# Designing a minibinder against DNA topoisomerase I

The target is DNA topoisomerase I from the Microgenomates group.

Target sequence: MSQVRVESSFTDSQKVACFAKIISTIIETGYGEGLDVEYSNRWTNFNNIRQMTELKTAKYTFVGPLTVGAILGKANKSQIDALSKLGLLIGLAFQIQDDILGVFGKEKVVGKSVLGDLREGKNTLLIHKTKEMLSGKKREELARIWGKKNAGNRDLKRVQKLIINSGALFWAENEKAKLVKSAKVYIKSITRDNDLQSSFSELADFVITRDK

Starting binder, the first template: MSSRREELAEFFEELAERIEGGDEEDLDDAEKVIKVLAKFFYDFDPEEYDLWLGLALFVFRFIPKD

Here is the predicted structure of the unmutated complex.
Amino acid sequence: MSQVRVESSFTDSQKVACFAKIISTIIETGYGEGLDVEYSNRWTNFNNIRQMTELKTAKYTFVGPLTVGAILGKANKSQIDALSKLGLLIGLAFQIQDDILGVFGKEKVVGKSVLGDLREGKNTLLIHKTKEMLSGKKREELARIWGKKNAGNRDLKRVQKLIINSGALFWAENEKAKLVKSAKVYIKSITRDNDLQSSFSELADFVITRDK
Amino acid sequence: MSSRREELAEFFEELAERIEGGDEEDLDDAEKVIKVLAKFFYDFDPEEYDLWLGLALFVFRFIPKD
Repeated sequence: MSQVRVESSFTDSQKVACFAKIISTIIETGYGEGLDVEYSNRWTNFNNIRQMTELKTAKYTFVGPLTVGAILGKANKSQIDALSKLGLLIGLAFQIQDDILGVFGKEKVVGKSVLGDLREGKNTLLIHKTKEMLSGKKREELARIWGKKNAGNRDLKRVQKLIINSGALFWAENEKAKLVKSAKVYIKSITRDNDLQSSFSELADFVITRDK
Repeated sequence: MSSRREELAEFFEELAERIEGGDEEDLDDAEKVIKVLAKFFYDFDPEEYDLWLGLALFVFRFIPKD
């Protein structure tokens, strides 16, 4: 199962720490995937979707690799903690950007259909915020469209209008920017090298300005 | 899914190329270890694997060399 025999100059302590980090990431991702399954069977509130996204996506995609690289690079505990916090925040921002692109992105640029999330009924932060901000018949209308397996471009345009008119798109644009700003606070705790600080800042900004 | 992460991976590769650093032998060793860890614990398609690898190597290369 595990390929633990790898020729390297890294210490056993480093290898054990990396393995422990990977194991904890797998456990947390598993909890997040379990929540995703549960929430696909019943609607839930926005905060539950945020928790799910932190576990399922942010820790797996960003915190894991950033901290593994840091451990192998002999980062101290303070640097690893700062990388974890930065990774969690940019991972949430990354997912909000993906949610926006998945509904509002242009197929030429994104390289795939923008009907996928809609047809799947994906538990996105954007759609759950939209549900929270809508009421009455508009909320019921969203529920009928989101997850419709044969949804077409008319359905997509209606969902887009519901998201915009609810204010959820405006919220999402502001929230991803706030998350990146908050993440940048930790850069000084990661490195004092100005060029490296700029590199982390560019990565954080790119997470939310990318077209795909 | 993979196309959304591909742009980020390409950006990371560009950023790493602009910032010289790291002993070539140490980078080779880190890549080997990270590949084993990444492949074992994530159901990767190639683009998710490349993103994971690139982020880990980016931090490895530069954090301790302030």

All structures and outcomes here come from computational predictions of the interface, not from measurements.

## Trial 1

Q: What does L8F+F11W, in the binder's first helix, do?

A: The variant scores level with the template, which stays. Before the edits, L8 lies against target F62, F94 and F206, and F11 against target E202 and F206. Both replacements are larger aromatics, but the variant cannot be placed reliably, so whether they fit is unknown.

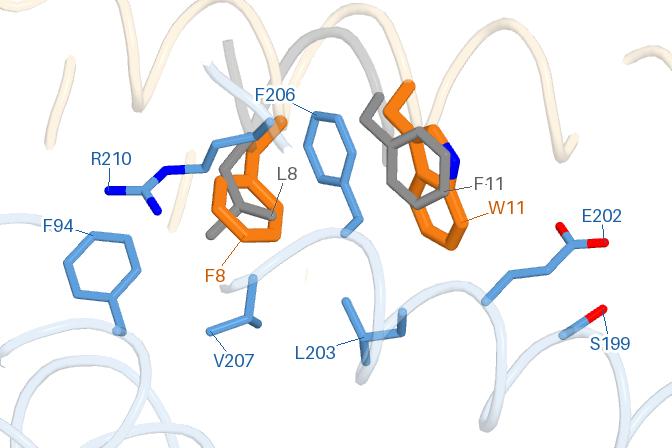
L8F+F11W near target F94, E202 and F206, with old side chains gray, new ones orange and target residues blue. The close-ups each come from a single predicted structure, whose polar contacts are dashed; some don't hold up in repeat predictions, and the text doesn't count them.

## Trial 2

Q: How does A30Y+F40L, in helix 2, fare?

A: It scores below the template and is dropped. Binder A30 sits against target F10, while F40 only grazes target S2 and F19. Tyrosine may be too large for the alanine's place, but the new pose is uncertain and neither edit is tested alone.

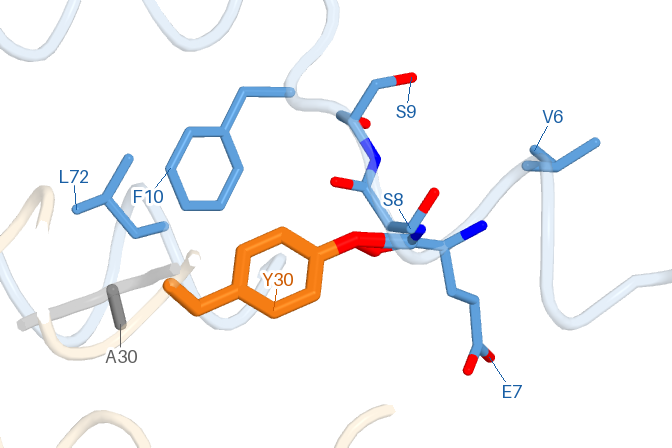
A30Y beside target S9, F10 and L72.

## Trial 3

Q: What follows from F41Y+V59A+D66S, spread over helix 2, helix 3 and the tail?

A: The modelled interaction gets stronger, and this becomes the template. Y41 keeps the contact with target I22 and trades target I26 for T25 and Y60. A59 touches only target L66 and G69, where valine also reached A70, L83 and F200. S66 stays against target T191, but its hydrogen bond moves from there to target Q79. A smaller residue at 59 may let helix 3 settle more comfortably, though any of the edits could be responsible.

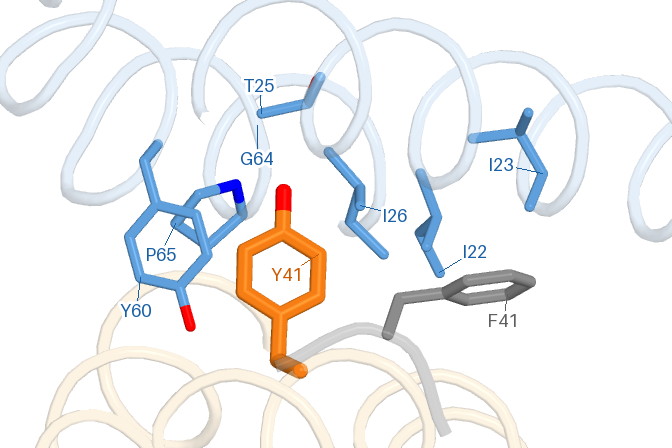
F41Y among target I22, T25, I26 and Y60.

## Trial 4

Q: What happens when W52F+I63A shrinks two side chains of helix 3?

A: The design scores far above the template and replaces it. F52 meets target I22, P65 and V68, just as tryptophan did. A63 keeps target G73 and A75 but gives up A70. Elsewhere, binder R5 gains a salt bridge to target D98, and binder F58 and F62 reach target L203 and L83, respectively. Together, the smaller side chains may let their neighbours pack better.

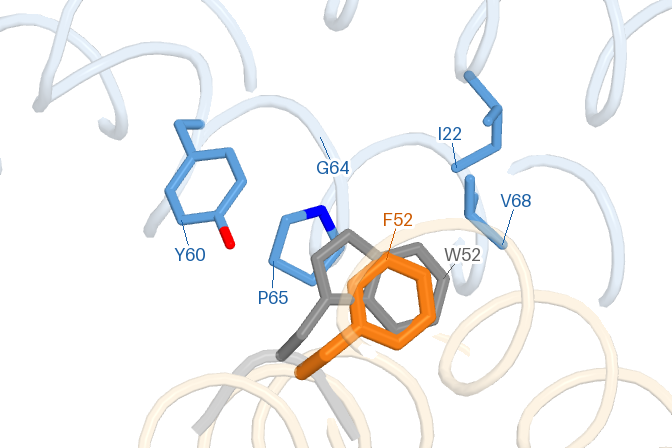
W52F beside target I22, P65 and V68.

## Trial 5

Q: How does I34L+E48D+L53K, in helices 2 and 3, compare?

A: The modelled interaction gets weaker, so the template stays. Position 34 touches target L72 either way, and 53 has no consistent partner before or after. The shorter D48 barely reaches target Y60, against which E48 rested. Binder R5 loses target F94 and D98, and binder F52 loses target V68. Shortening residue 48 is a plausible cost, but it is not isolated.

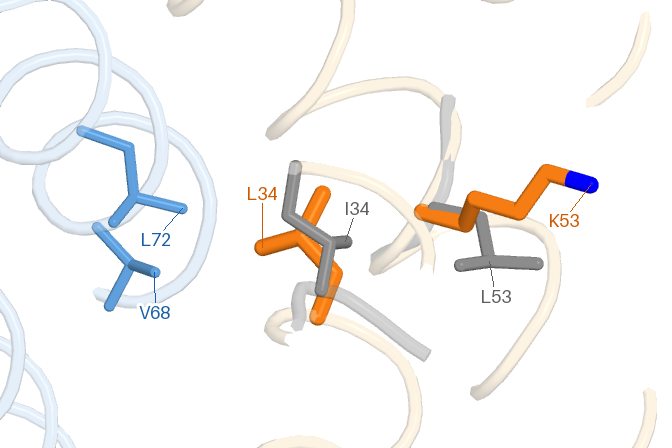
I34L+L53K with target V68 and L72.

## Trial 6

Q: What is the effect of R5Q+F11L+A59E, in helices 1 and 3?

A: This variant scores far below the template and is discarded. In the template, R5 touches target F94 and pairs with D98, F11 lies against target E202 and F206, and A59 faces target L66 and G69. No dependable pose emerges for the variant. Burying a glutamate in the tight, nonpolar space at 59 would probably be costly, although the helix 1 edits may contribute.

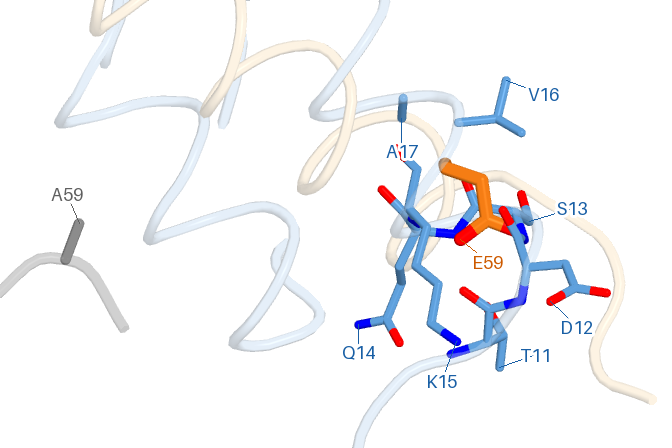
A59E, with the variant laid onto the earlier design's pose, near target S13, Q14 and K15.

## Trial 7

Q: Where does L8R+F11L+L37E, in helices 1 and 2, leave the design?

A: It scores below the template, which is kept. The binder shifts: R8 holds on to target F94 but loses F206, while L11 leaves target E202 and meets F62, F94 and F206. Residue 37 moves from target C18 to K15, and binder E10 comes near the like-charged target D211. Putting charges in place of two leucines probably suits this largely hydrophobic surface poorly.

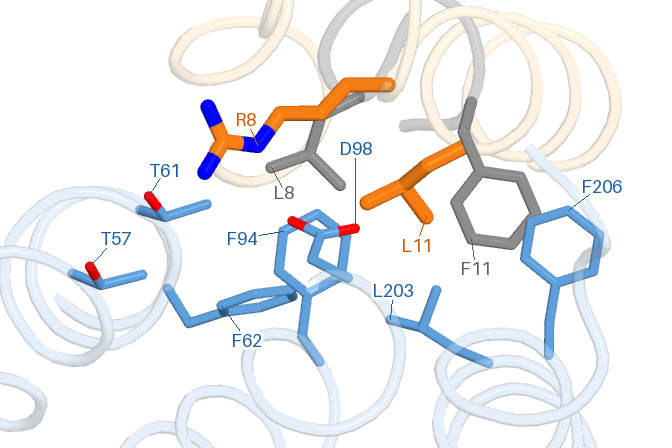
L8R+F11L near target F62, F94 and F206, with the old binder laid onto the new pose.

## Trial 8

Q: What comes of D29Y+A30V+L55Y, in helices 2 and 3?

A: The modelled interaction gets much weaker, and no edit is kept. In the template, D29 hydrogen-bonds to target S9, A30 touches target F10, and L55 nestles against target F62, P65 and L66. All three replacements add bulk, so crowding is a reasonable guess, but there is no trustworthy pose to confirm it.

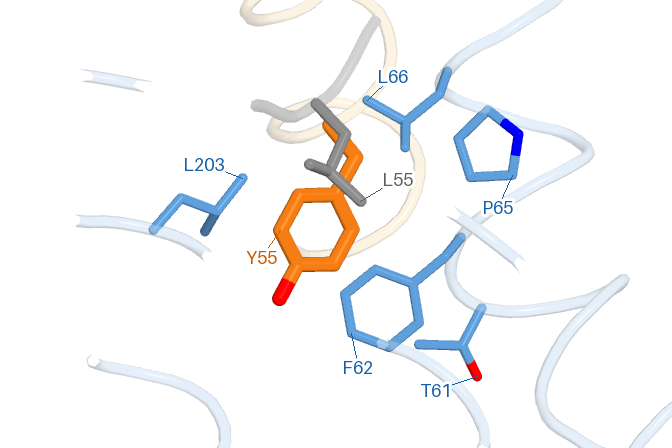
L55Y beside target F62, P65 and L66.

## Trial 9

Q: What does L55A, in helix 3, do on its own?

A: It scores above the template and is carried forward. Alanine keeps target P65 and L66 and lets go of target F62. Binder R5 swaps its salt bridge with target D98 for a hydrogen bond to target T61, and binder L15 and F58 lose target L203. The gain belongs to this edit, though the contacts alone do not explain it. Perhaps a methyl group fits against the target helix with less strain than leucine does.

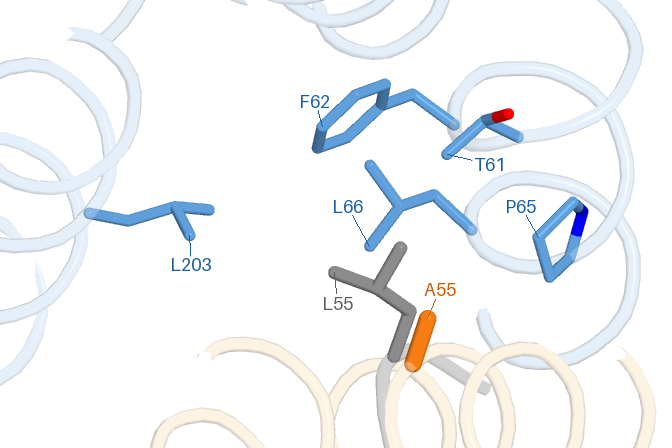
L55A beside target T61, F62, P65 and L66.

## Trial 10

Q: How does Y41R+Y42Q, at the end of helix 2 and in the next loop, turn out?

A: The modelled interaction gets weaker, and the template is unchanged. Both tyrosines lie against target Y60, with Y41 also touching target I26 and Y42 hydrogen-bonding to the Y60 backbone. Neither replacement finds a lasting partner. The binder shifts, and its D29 and I34 lose target S9 and L72. This patch appears to favor rings over flexible polar side chains.

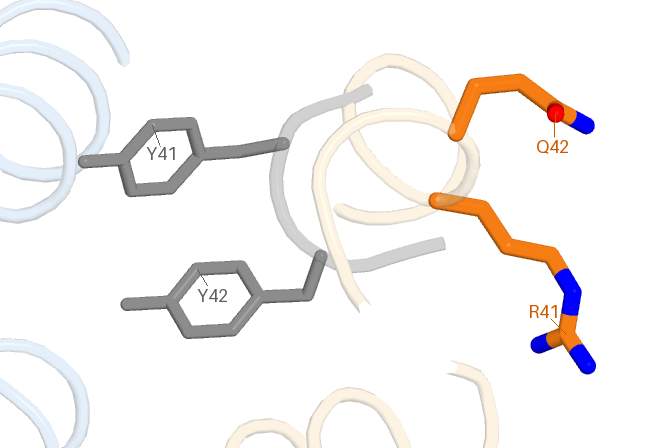
Y41R+Y42Q, with the old binder laid onto the new pose and no target residue near enough to draw.

## Trial 11

Q: What happens with F62V, late in the binder's helix 3?

A: It scores about the same as the template and is not adopted. Valine keeps target L196 and F200 but no longer reaches L83 and I190. Meanwhile, the backbone of binder A63 gains a hydrogen bond to target Q79, and binder K65 meets target L196. These gains may offset the losses, or the ring's extra reach may matter little.

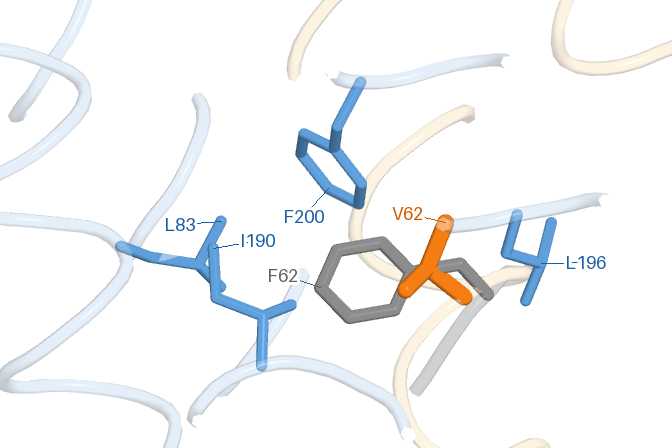
F62V among target L83, I190, L196 and F200.

## Trial 12

Q: What is the result of Y41F+A56R, in helices 2 and 3?

A: The pair scores far below the template and is set aside. Beforehand, Y41 touches target I26 and Y60, and A56 sits against target P65. The variant's placement is unresolved. Since the starting design accommodates phenylalanine at 41, suspicion falls mainly on the long, charged arginine at 56, without proof.

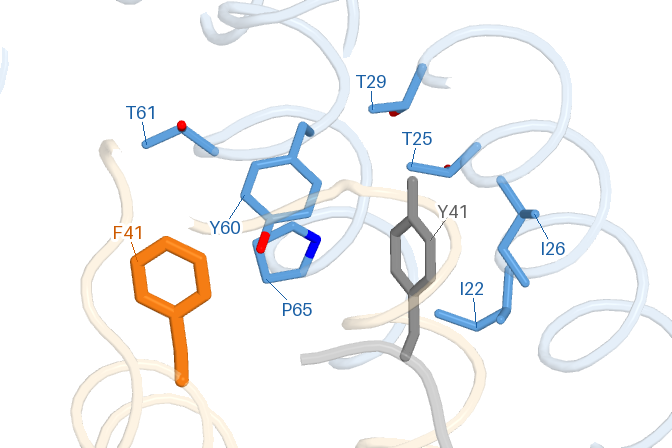
Y41F near target I22, I26 and Y60, with the variant laid onto the earlier design's pose.

## Trial 13

Q: How does the binder respond to Y42W+F62I, in the loop after helix 2 and in helix 3?

A: Its modelled interaction gets weaker, so the template stands. W42 still touches target Y60 but lacks tyrosine's hydrogen bond to that backbone, which binder Y41 now makes. I62 keeps target L196 and F200 and loses L83 and I190. Valine did likewise without penalty in trial 11, which points toward Y42W, although isoleucine could fit differently.

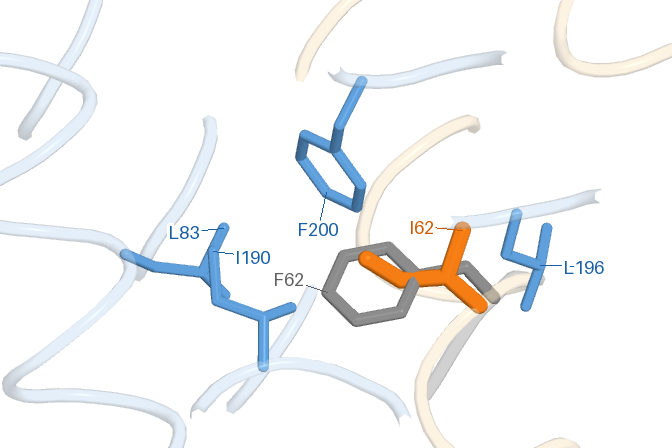
F62I among target L83, I190, L196 and F200.

## Trial 14

Q: What does D29E+F44D+F62V, spanning helix 2, the following loop and helix 3, change?

A: The modelled interaction is essentially unchanged, and the template remains. E29 only brushes target S9 and F10, losing aspartate's hydrogen bond to S9. Position 44 has no regular target contact in either form, and V62 again keeps target L196 and F200. The bond to S9 therefore seems dispensable.

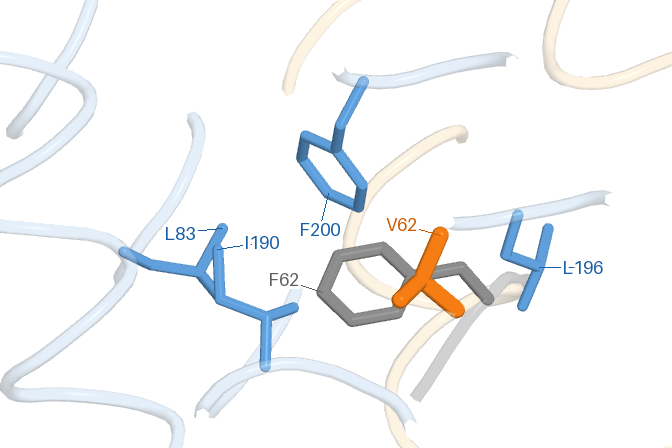
F62V with target L83, I190, L196 and F200 around it.

## Trial 15

Q: How does R4H+A30V+S66T, in helix 1, helix 2 and the tail, score?

A: Far below the template, which is retained. H4 still touches target F94 but replaces arginine's salt bridge to target D98 with a hydrogen bond, and loses target Q97 and the bond to the V207 backbone. V30 stays on target F10. T66 keeps target Q79 and T191 but loses serine's bond to the I190 backbone. Farther off, binder F40 and Y42 lose target I26 and Y60. The missing charge or the added bulk at 30 and 66 could each unsettle the interface.

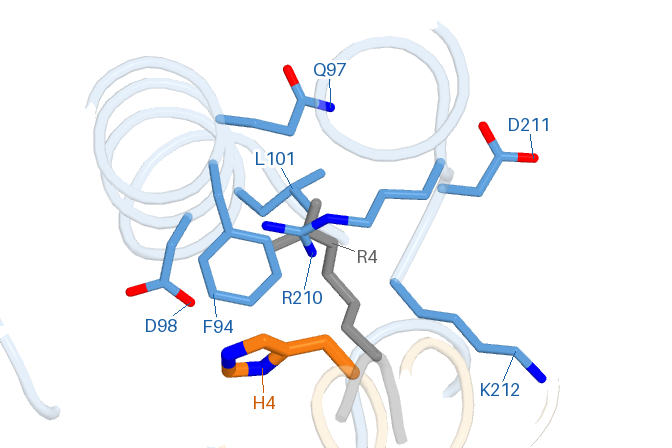
R4H near target F94, D98, R210 and K212.

## What the target wants from a binder

The best design comes from trial 9. It carries F41Y+W52F+L55A+V59A+I63A+D66S and scores far above the start.

Final sequence: MSSRREELAEFFEELAERIEGGDEEDLDDAEKVIKVLAKFYYDFDPEEYDLFLGAALFAFRFAPKS

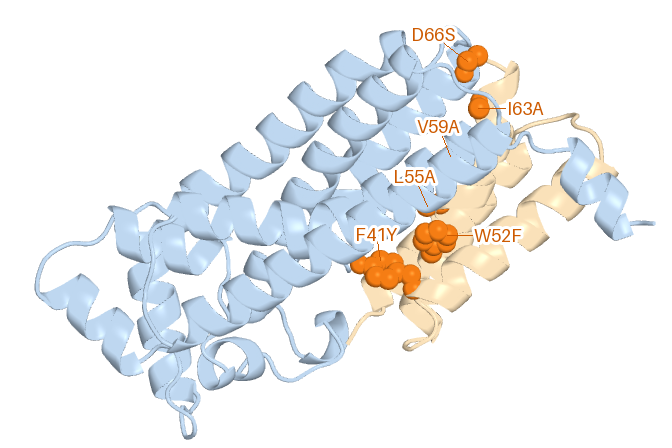
The final complex, with the target pale blue, the binder pale orange and side chains that differ from the start as orange spheres.

The predictions favor small side chains where binder helix 3 meets the target from P65 to A75: alanine at 55, 56, 59 and 63, with phenylalanine at 52 against target I22 and P65. Of the retained edits, only L55A shows its benefit alone.

Around this core, they favor hydrophobic packing. Binder L8, F11 and F12 cover target F62, F94, L203 and F206, binder L37 meets target F19 and I22, and tyrosines at 41 and 42 engage target Y60. At the edges, the favored design pairs R4 with target D98 and hydrogen-bonds S66 to target Q79 and the I190 backbone. Binder position 62 tolerates valine, alone or with D29E+F44D.

The predictions disfavor variants with charges at binder positions 8, 37, 56 or 59, extra bulk at 30 or 55, flexible polar residues at 41 and 42, or histidine at 4. Each of these warnings is inferred from edits made in combination.